Mutating a nanobody against a bacterial reverse transcriptase

The target is a bacterial reverse transcriptase, an enzyme that copies RNA into DNA, and the chain used here may be just one domain of it. The binding site spans several helices and a nearby loop, mixing charged, polar and aromatic side chains.

Target sequence: MREMYERLHLRVNEKKTEVGPVFGRKFLGYCLRRWSGNTVKVAVASKALDTFKQRIRDITRRVGGKSLKQVAEQMREYLPGWKAYFSLAQTPQTFKDLDSWTRHRLRAIQLKQWRTGTTAYSRLRALGATHELAALIAGGTGSWWGHSEAGLNRILTVKYFDDLGFPRLT

Starting nanobody: QVQLVESGGGLVQAGGSLRLSCAASGFSGRVDQMYWYRQAPGKEREWVAAIWIGVGLTEYADSVKGRFTISRDNAKNTVYLQMNSLKPEDTAVYYCYVNDGGDYWGQGTQVTVSA

Predicted structure:
């Protein structure tokens, strides 16, 4: 792994009026960010984040009729390369947030594939959900995004998606 | 201690607008993800909107998409729900929610939309 700072030839301009142009400048999909006052960190540039977000939205498009296995395959074609390219970024919360958001979308796909509250209830019970949690989630069928974090995440966990072959940034 | 406090609910005519607030305090770190849920009388609690604060992502339930907007004020650690074009079906108690090592719910704020 090569030293990112050495290749960027970075100079911090300490003039009061020059902070903006140095920070946020794009370098091969990376940017520099001020952190905790005196610290500068390498981050993923906003344009590269927008491209990532758009690609994940395309892969996880709920109206496309893709199976969860097909979604996993498409993500395996994209995420490992993106992760490797941006491995120098010093903002781990960004990657956690993108993973959390992605799982929110994956849970929505799973609920859609179960189609009915009856099927959702049955599948959740088989996965170890309590009657109360399964009924809560199954009762919200008209709002299939609605349970991804407050309850569904305890059943359709990180491990559940790992076992299906979904890659993660973290 | 950890607190989520909702405010801004009230009575409004159909077609009107309200803005809900959720102030978060007592969390050991920055709250990076916040959610709005609602519960109508006799119905299950349902998700409404979510925000991933650090990456600027928002998501909405289909029933409110295009009418509701979730946003934040980083200076105040506060999340807002701007509700436009309100319908009687939006009548509910609205809750904010955080999953940060546990399930944290606010007390709820009543929204009533009259015909």
């Amino acid at each position: 792994m090569r030293e990112m700072y050495e290749r960027l030839h970075l100079r911090v301009n300490e003039k009061k009026t020059e902070v903006g142009p140095v920070f946020g400048r794009k370098f091969l999909g990376y940017c520099l960010r001020r952190w905790s006052g005196n610290t500068v960190k390498v981050a993923v540039a906003s344009k590269a984040l927008d491209t990532f977000k758009q690609r994940i939205r395309d892969i996880t498009r709920r109206v496309g009729g893709k199976s969860l296995k097909q979604v996993a395959e498409q993500m395996r074609e994209y995420l490992p390369g993106w992760k490797a390219y941006f491995s120098l970024a010093q903002t781990p919360q960004t990657f956690k947030d993108l993973d959390s958001w992605t799982r929110h979308r994956l849970r929505a796909i799973q609920l859609k594939q179960w189609r009915t509250g009856t099927t959702a209830y049955s599948r959740l019970r088989a996965l170890g959900a309590t009657h109360e949690l399964a009924a809560l989630i199954a009762g919200g069928t008209g709002s299939w995004w609605g349970h991804s974090e407050a309850g569904l995440n305890r059943i359709l966990t990180v491990k559940y998606f790992d076992d299906l072959g979904f890659p993660r940034l973290t | 201690q950890v607190q989520l406090v909702e405010s801004g609910g009230g009575l409004v005519q159909a077609g009107g607008s309200l803005r809900l607030s959720c102030a978060a305090s007592g969390f050991s770190g920055r709250v990076d993800q916040m959610y709005w849920y609602r519960q109508a009388p006799g119905k299950e609690r349902e998700w409404v909107a979510a925000i991933w604060i650090g990456v600027g992502l928002t998501e909405y339930a289909d029933s409110v998409k295009g009418r509701f907007t979730i946003s934040r004020d980083n200076a105040k650690n506060t999340v807002y729900l701007q509700m436009n074009s309100l319908k009687p079906e939006d009548t509910a108690v609205y809750y904010c929610y955080v999953n940060d090592g546990g399930d944290y719910w606010g007390q709820g704020t009543q929204v009533t939309v009259s015909a």

Residues are numbered sequentially along each chain, without an antibody numbering scheme, and every mutation is in the nanobody. All structures and outcomes come from a model's predictions of the interface; nothing is measured at the bench. Each mutant is built from the running best, initially the starting design, and compared with it.

The first mutation is Leu57 to Pro in CDR2, where the leucine rests against target Lys53 and Trp101. This mutant comes out far behind in the prediction, and the model cannot place it reliably. Proline restricts the backbone and lacks an amide hydrogen, so it may distort this stretch of CDR2.

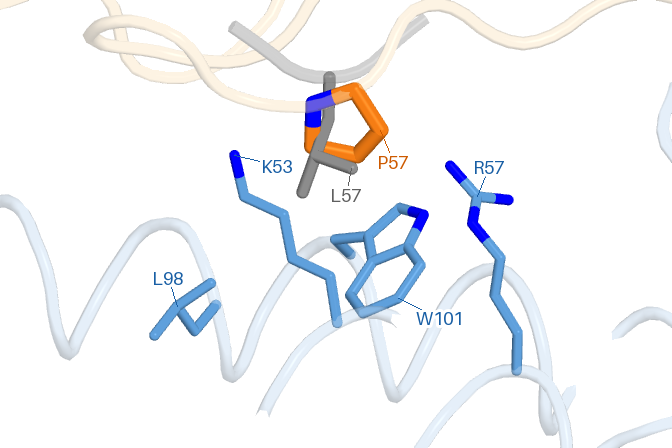
Leu57 to Pro overlaid on the earlier pose near target Lys53 and Trp101, with the old side chain gray, the new one orange and target residues blue. The close-ups each come from a single predicted structure, whose polar contacts are dashed; the discussion ignores those that don't recur across predictions.

Next door, Thr58 to Gly removes a side chain that only grazes target Arg57. The mutant underperforms in silico. Glycine grazes the same residue, but elsewhere the nanobody's Asp32 and Trp105 stop packing against target Gln93 and Ala150, respectively. Local contacts do not explain this, though a floppier backbone might.

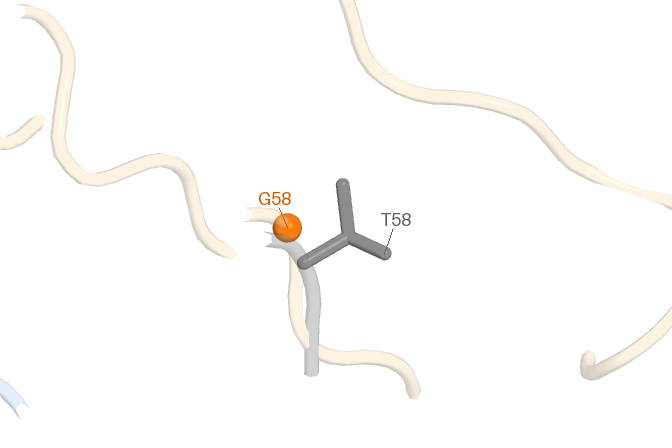
Thr58 to Gly, with no target residue near enough to draw.

In CDR1, Asp32 to Asn alters a residue that packs against and hydrogen bonds to target Gln93 while sitting near target Asp97. By the model, this mutant is more likely to bind, and it becomes the running best. Asparagine keeps the packing and loses the hydrogen bond, so the gain probably comes from relieving repulsion between neighboring negative charges.

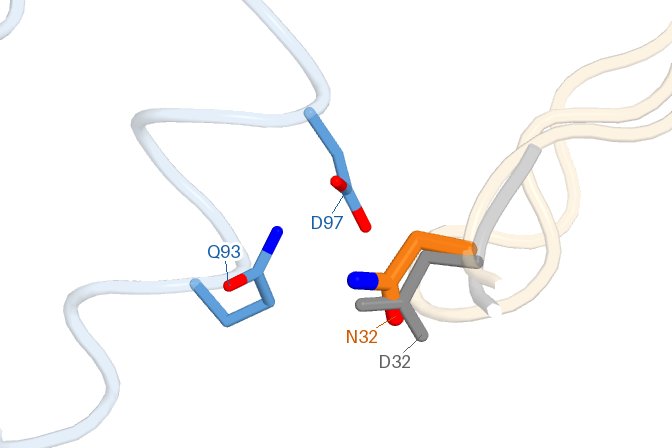
Asp32 to Asn beside target Gln93 and Asp97.

Asp103 to Gln neutralizes a CDR3 residue that forms a salt bridge with target Arg154. It comes out behind in the prediction. Glutamine hydrogen bonds to the backbone of target Ala150 instead, apparently a poor exchange for the charge pair.

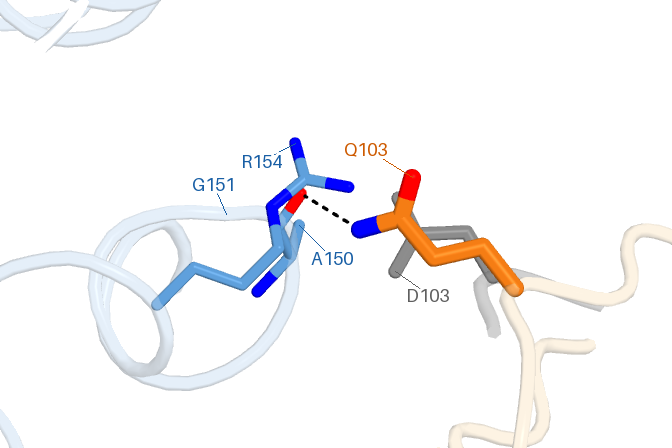
Asp103 to Gln with target Ala150 and Arg154.

Leu57 to Ile reshapes the side chain lying against target Lys53 and Trp101. The prediction is about level, and the running best stays. Isoleucine touches the same residues, suggesting that the exact branching matters little.

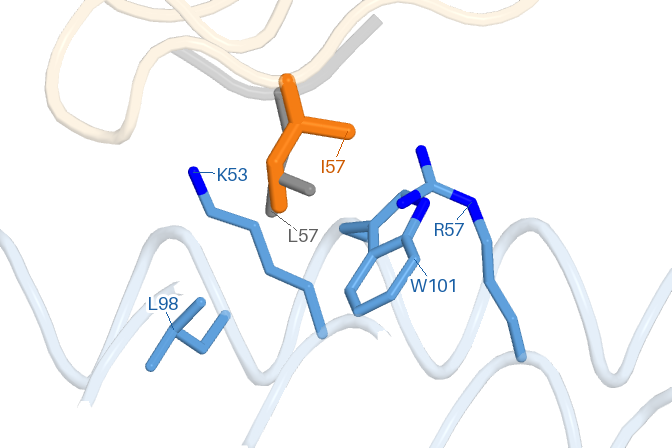
Leu57 to Ile near target Lys53 and Trp101.

The next mutant combines Val55 to Ile, Leu57 to Val and Asn99 to Tyr. Val55 packs against target Thr94, Asp97 and Leu98, and its backbone hydrogen bonds to target Lys53. Leu57 leans on target Lys53 and Trp101, while Asn99 hydrogen bonds to target Asn153. The combination outperforms in silico, and all three mutations carry forward. Ile55 and Val57 keep their predecessors' partners, Tyr99 merely brushes Asn153, and the nanobody's Tyr97 loses contact with target Glu149. A snugger fit in CDR2 is plausible, but no single mutation can take the credit.

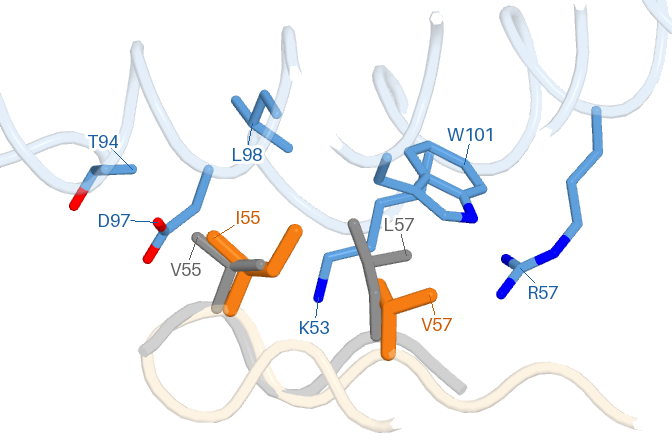
Val55 to Ile and Leu57 to Val among target Lys53, Thr94, Asp97, Leu98 and Trp101.

Tyr35 to Glu, Ile55 to Thr and Glu59 to Pro also arrive together. Tyr35 lies against target Glu149, and Ile55 against target Thr94, Asp97 and Leu98. Glu59 packs on and hydrogen bonds to target Trp101, and pairs with target Arg105. This mutant is far less likely to bind, by the model, which finds no convincing arrangement. Charge repulsion at 35, weaker nonpolar packing at 55 and a lost salt bridge at 59 could each contribute.

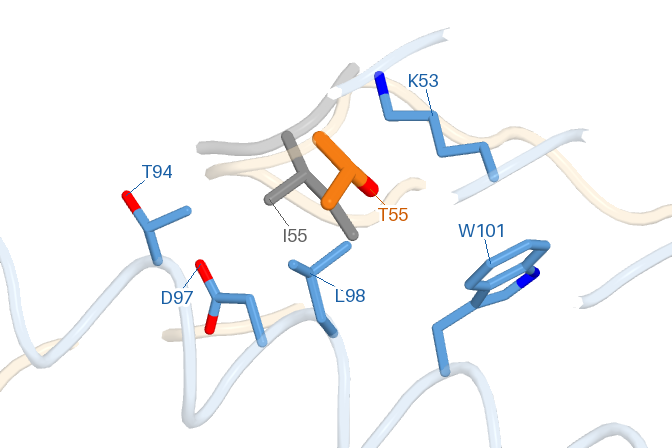
Ile55 to Thr overlaid on the earlier pose near target Thr94, Asp97 and Leu98.

Glu59 to Phe, made alone, replaces the acid that engages target Trp101 and Arg105. It underperforms badly in silico and has no trustworthy pose. Phenylalanine can supply neither the hydrogen bond nor the salt bridge, and its ring may crowd the site. This spot appears to need the glutamate's polar chemistry.

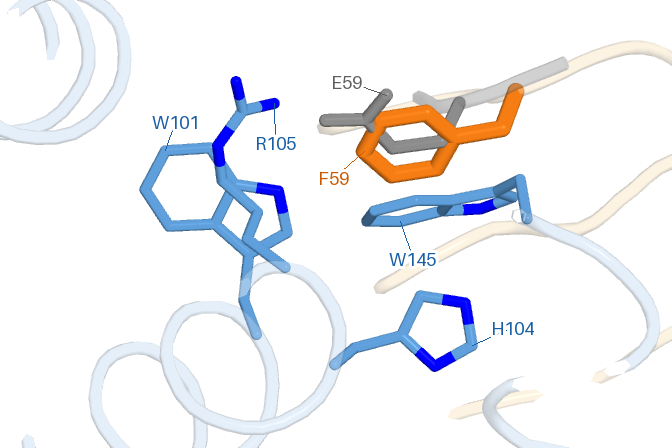
Glu59 to Phe with target Trp101, His104 and Arg105.

Another mutant joins Asn32 to Arg, Trp52 to Tyr and Asp103 to Asn. Asn32 touches target Gln93, and Asp103 has no persistent partner in the current model. Trp52 nestles against target Ser100, Trp101 and His104, hydrogen bonding to the serine. The set comes out behind in the prediction. Arg32 gains a salt bridge to target Asp97. Tyr52 packs against target Trp101 and Trp145 and hydrogen bonds to His104, but leaves Ser100. Several contacts shift elsewhere, and the nanobody's Glu44 loses target Leu136. The smaller ring may reseat the interface, although the blame cannot be assigned.

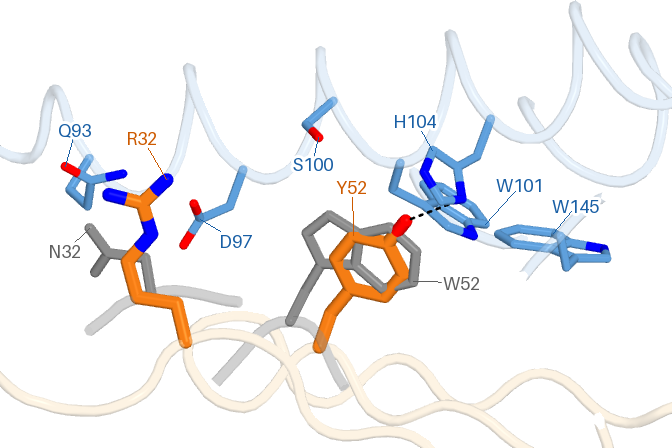
Trp52 to Tyr and Asn32 to Arg with target Gln93, Asp97, Ser100, Trp101, His104 and Trp145.

Asn32 to His, Gln33 to Asn and Tyr99 to Phe come next. Beforehand, Asn32 rests on target Gln93, Gln33 hydrogen bonds to target Asp97, and Tyr99 skims target Asn153. The model rates this mutant less likely to bind. His32 adds a hydrogen bond to Gln93 and Phe99 packs against Asn153, but Asn33 loses Asp97 and hardly reaches target Ser100. The shorter reach at 33 is one possible cause.

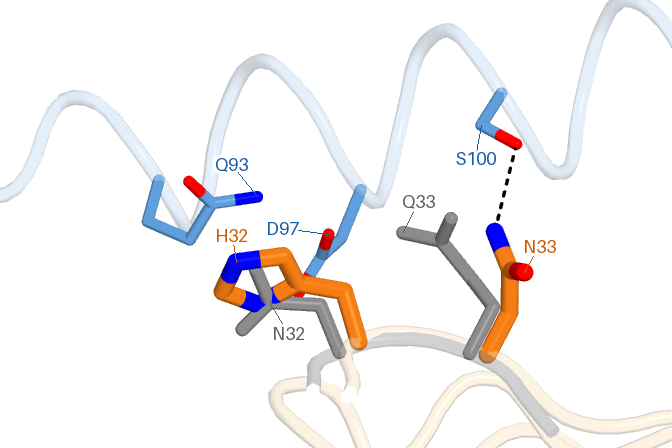
Asn32 to His and Gln33 to Asn near target Gln93, Asp97 and Ser100.

Gln33 to Glu puts a charge on the side chain that hydrogen bonds to target Asp97. In silico it performs about the same, so glutamine stays. Glutamate bonds to target Ser100 instead, suggesting that a polar side chain of this length can use either partner.

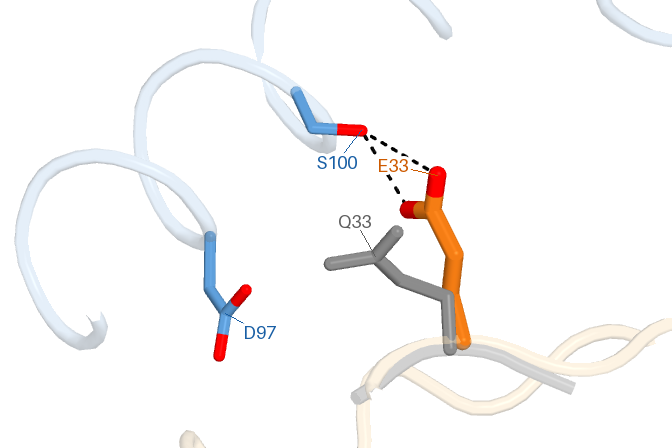
Gln33 to Glu with target Asp97 and Ser100.

Ile55 to Arg changes the residue tucked against target Thr94, Asp97 and Leu98. The mutant falls far behind in the prediction, with no dependable placement. Although Asp97 offers an opposite charge, a long, charged side chain probably fits poorly where a compact nonpolar one sits.

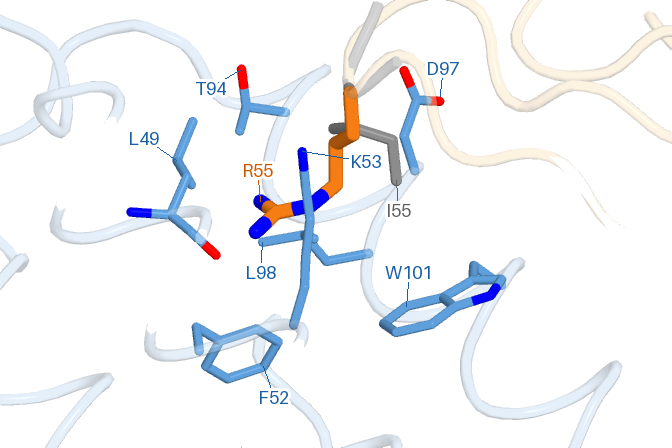
Ile55 to Arg overlaid on the earlier pose among target Lys53, Thr94, Asp97 and Leu98.

Asn32 to His now appears alone, at the contact with target Gln93. It outperforms the running best in silico and takes its place. Histidine keeps that contact, while the nanobody's Trp47 stops packing against target Gly146. The contacts give no clear reason for the gain, though the ring may cover Gln93 better. The earlier setback involving His32 therefore probably reflects its companions, Asn33 and Phe99.

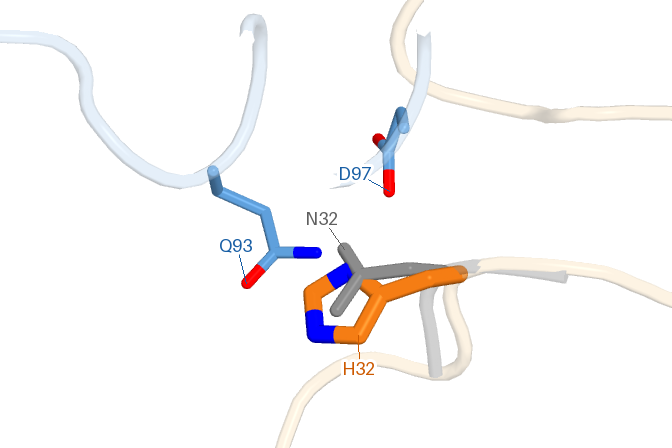
Asn32 to His beside target Gln93 and Asp97.

Tyr35 to Arg swaps the ring lying on target Glu149 for a positive charge. By the model, the mutant is less likely to bind. Arginine makes only glancing contact with target Glu149 and Ala150. The nanobody's Gln33 also loses its bond to target Asp97, and its Tyr37 comes off Ala150. The ring's flat surface seems more useful here than an opposite charge.

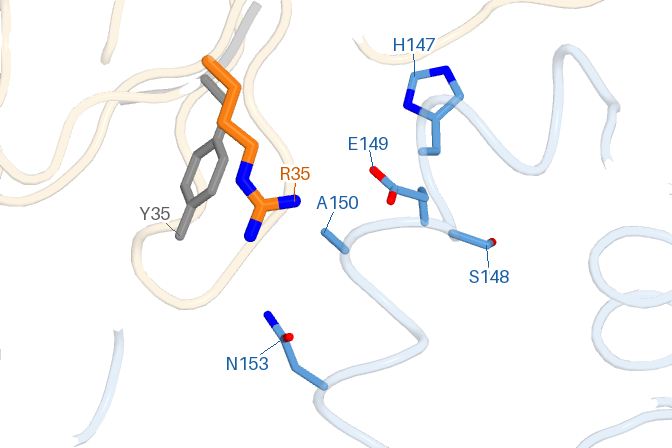
Tyr35 to Arg near target Glu149 and Ala150.

Tyr35 to Arg is then combined with Gln33 to Met and Tyr97 to Phe. The original Tyr35, Gln33 and Tyr97 contact target Glu149, Asp97 and Ala150, respectively. This mutant underperforms by a wide margin in silico. Arg35 now does form a salt bridge with Glu149, but Met33 gives up the hydrogen bond, Phe97 has no lasting contact, and the nanobody's Tyr37 moves from Ala150 to target Gly146. These losses presumably outweigh the new charge pair.

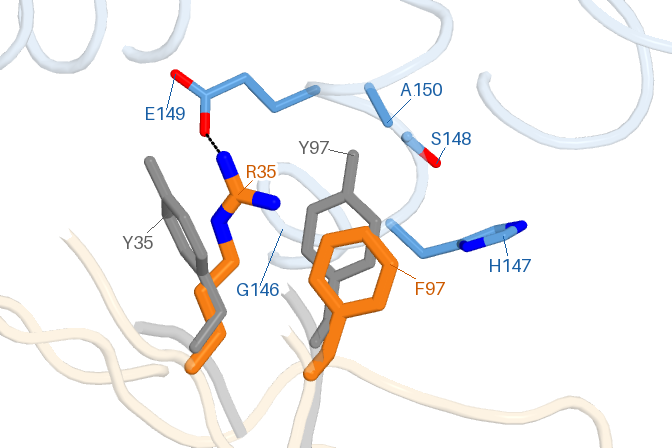
Tyr35 to Arg and Tyr97 to Phe along target residues Gly146 to Ala150.

Trp52 to Val shrinks the large ring that meets target Ser100, Trp101 and His104. The result is far behind in the prediction. The nanobody adopts a different pose, with Val52 against target Leu28 and Tyr85. The tryptophan's broad surface and hydrogen bond likely anchor the original arrangement.

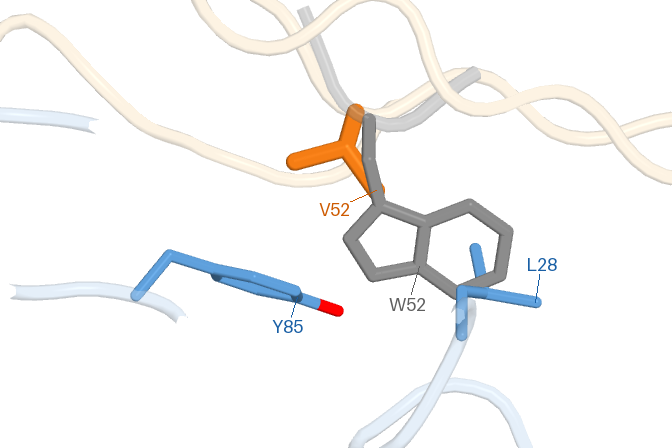
Trp52 to Val near target Leu28 and Tyr85, with the old binder overlaid on the new pose.

Ile55 to Gln places a neutral, polar side chain where isoleucine packs against target Thr94, Asp97 and Leu98. The model finds it much less likely to bind and settles on no reliable pose. Together with the arginine result, this suggests that the position needs compact nonpolar packing, and that simply avoiding charge is not enough.

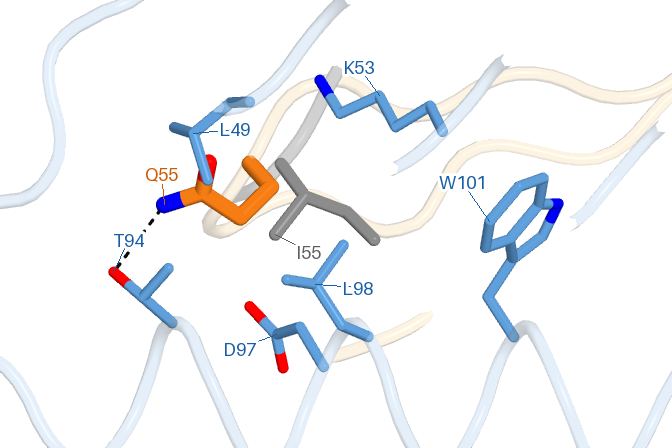
Ile55 to Gln among target Lys53, Thr94, Asp97 and Leu98.

Val57 to Ala trims the side chain touching target Lys53 and Trp101. It comes out roughly even in the prediction, so valine stays. Alanine keeps only Trp101, and the nanobody's Gln33 loses its bond to target Asp97. Meanwhile, target Arg57 gains a hydrogen bond to the backbone of nanobody Thr58 and a salt bridge with nanobody Glu59, which may compensate.

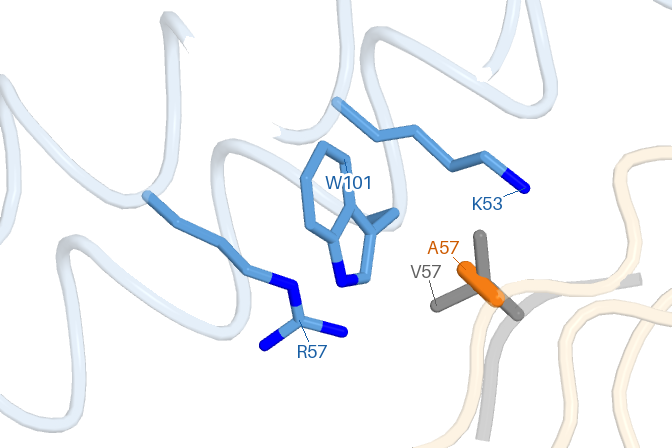
Val57 to Ala with target Lys53, Arg57 and Trp101.

The best design overall carries His32, Ile55, Val57 and Tyr99. It comes out far ahead of the starting nanobody in the prediction, and its interface is modelled with confidence.

Final sequence: QVQLVESGGGLVQAGGSLRLSCAASGFSGRVHQMYWYRQAPGKEREWVAAIWIGIGVTEYADSVKGRFTISRDNAKNTVYLQMNSLKPEDTAVYYCYVYDGGDYWGQGTQVTVSA

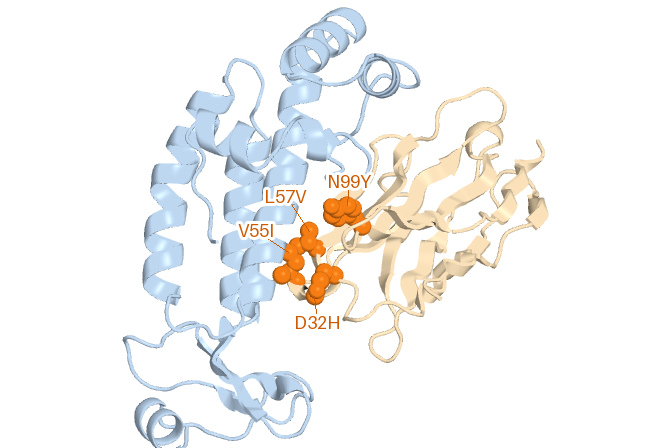
The final complex, with the target pale blue, the nanobody pale orange and side chains that differ from the start as orange spheres.

For this target, the predictions favor an interface centered on the nanobody's CDR2. They call for tryptophan at 52 against target Ser100, Trp101 and His104, isoleucine or valine at 55 against target Thr94 and Leu98, and glutamate at 59 for target Trp101 and Arg105. Position 57 accepts aliphatic side chains of several sizes.

Around that core, the predictions favor histidine at 32 against target Gln93, glutamine or glutamate at 33, tyrosine at 35 against target Glu149, and aspartate at 103 facing target Arg154. They argue against aspartate at 32, arginine at 35, a small residue at 52, long polar or charged side chains at 55, proline at 57, glycine at 58 and phenylalanine at 59. Above all, they favor preserving close packing, since a nearby opposite charge does not make up for losing it.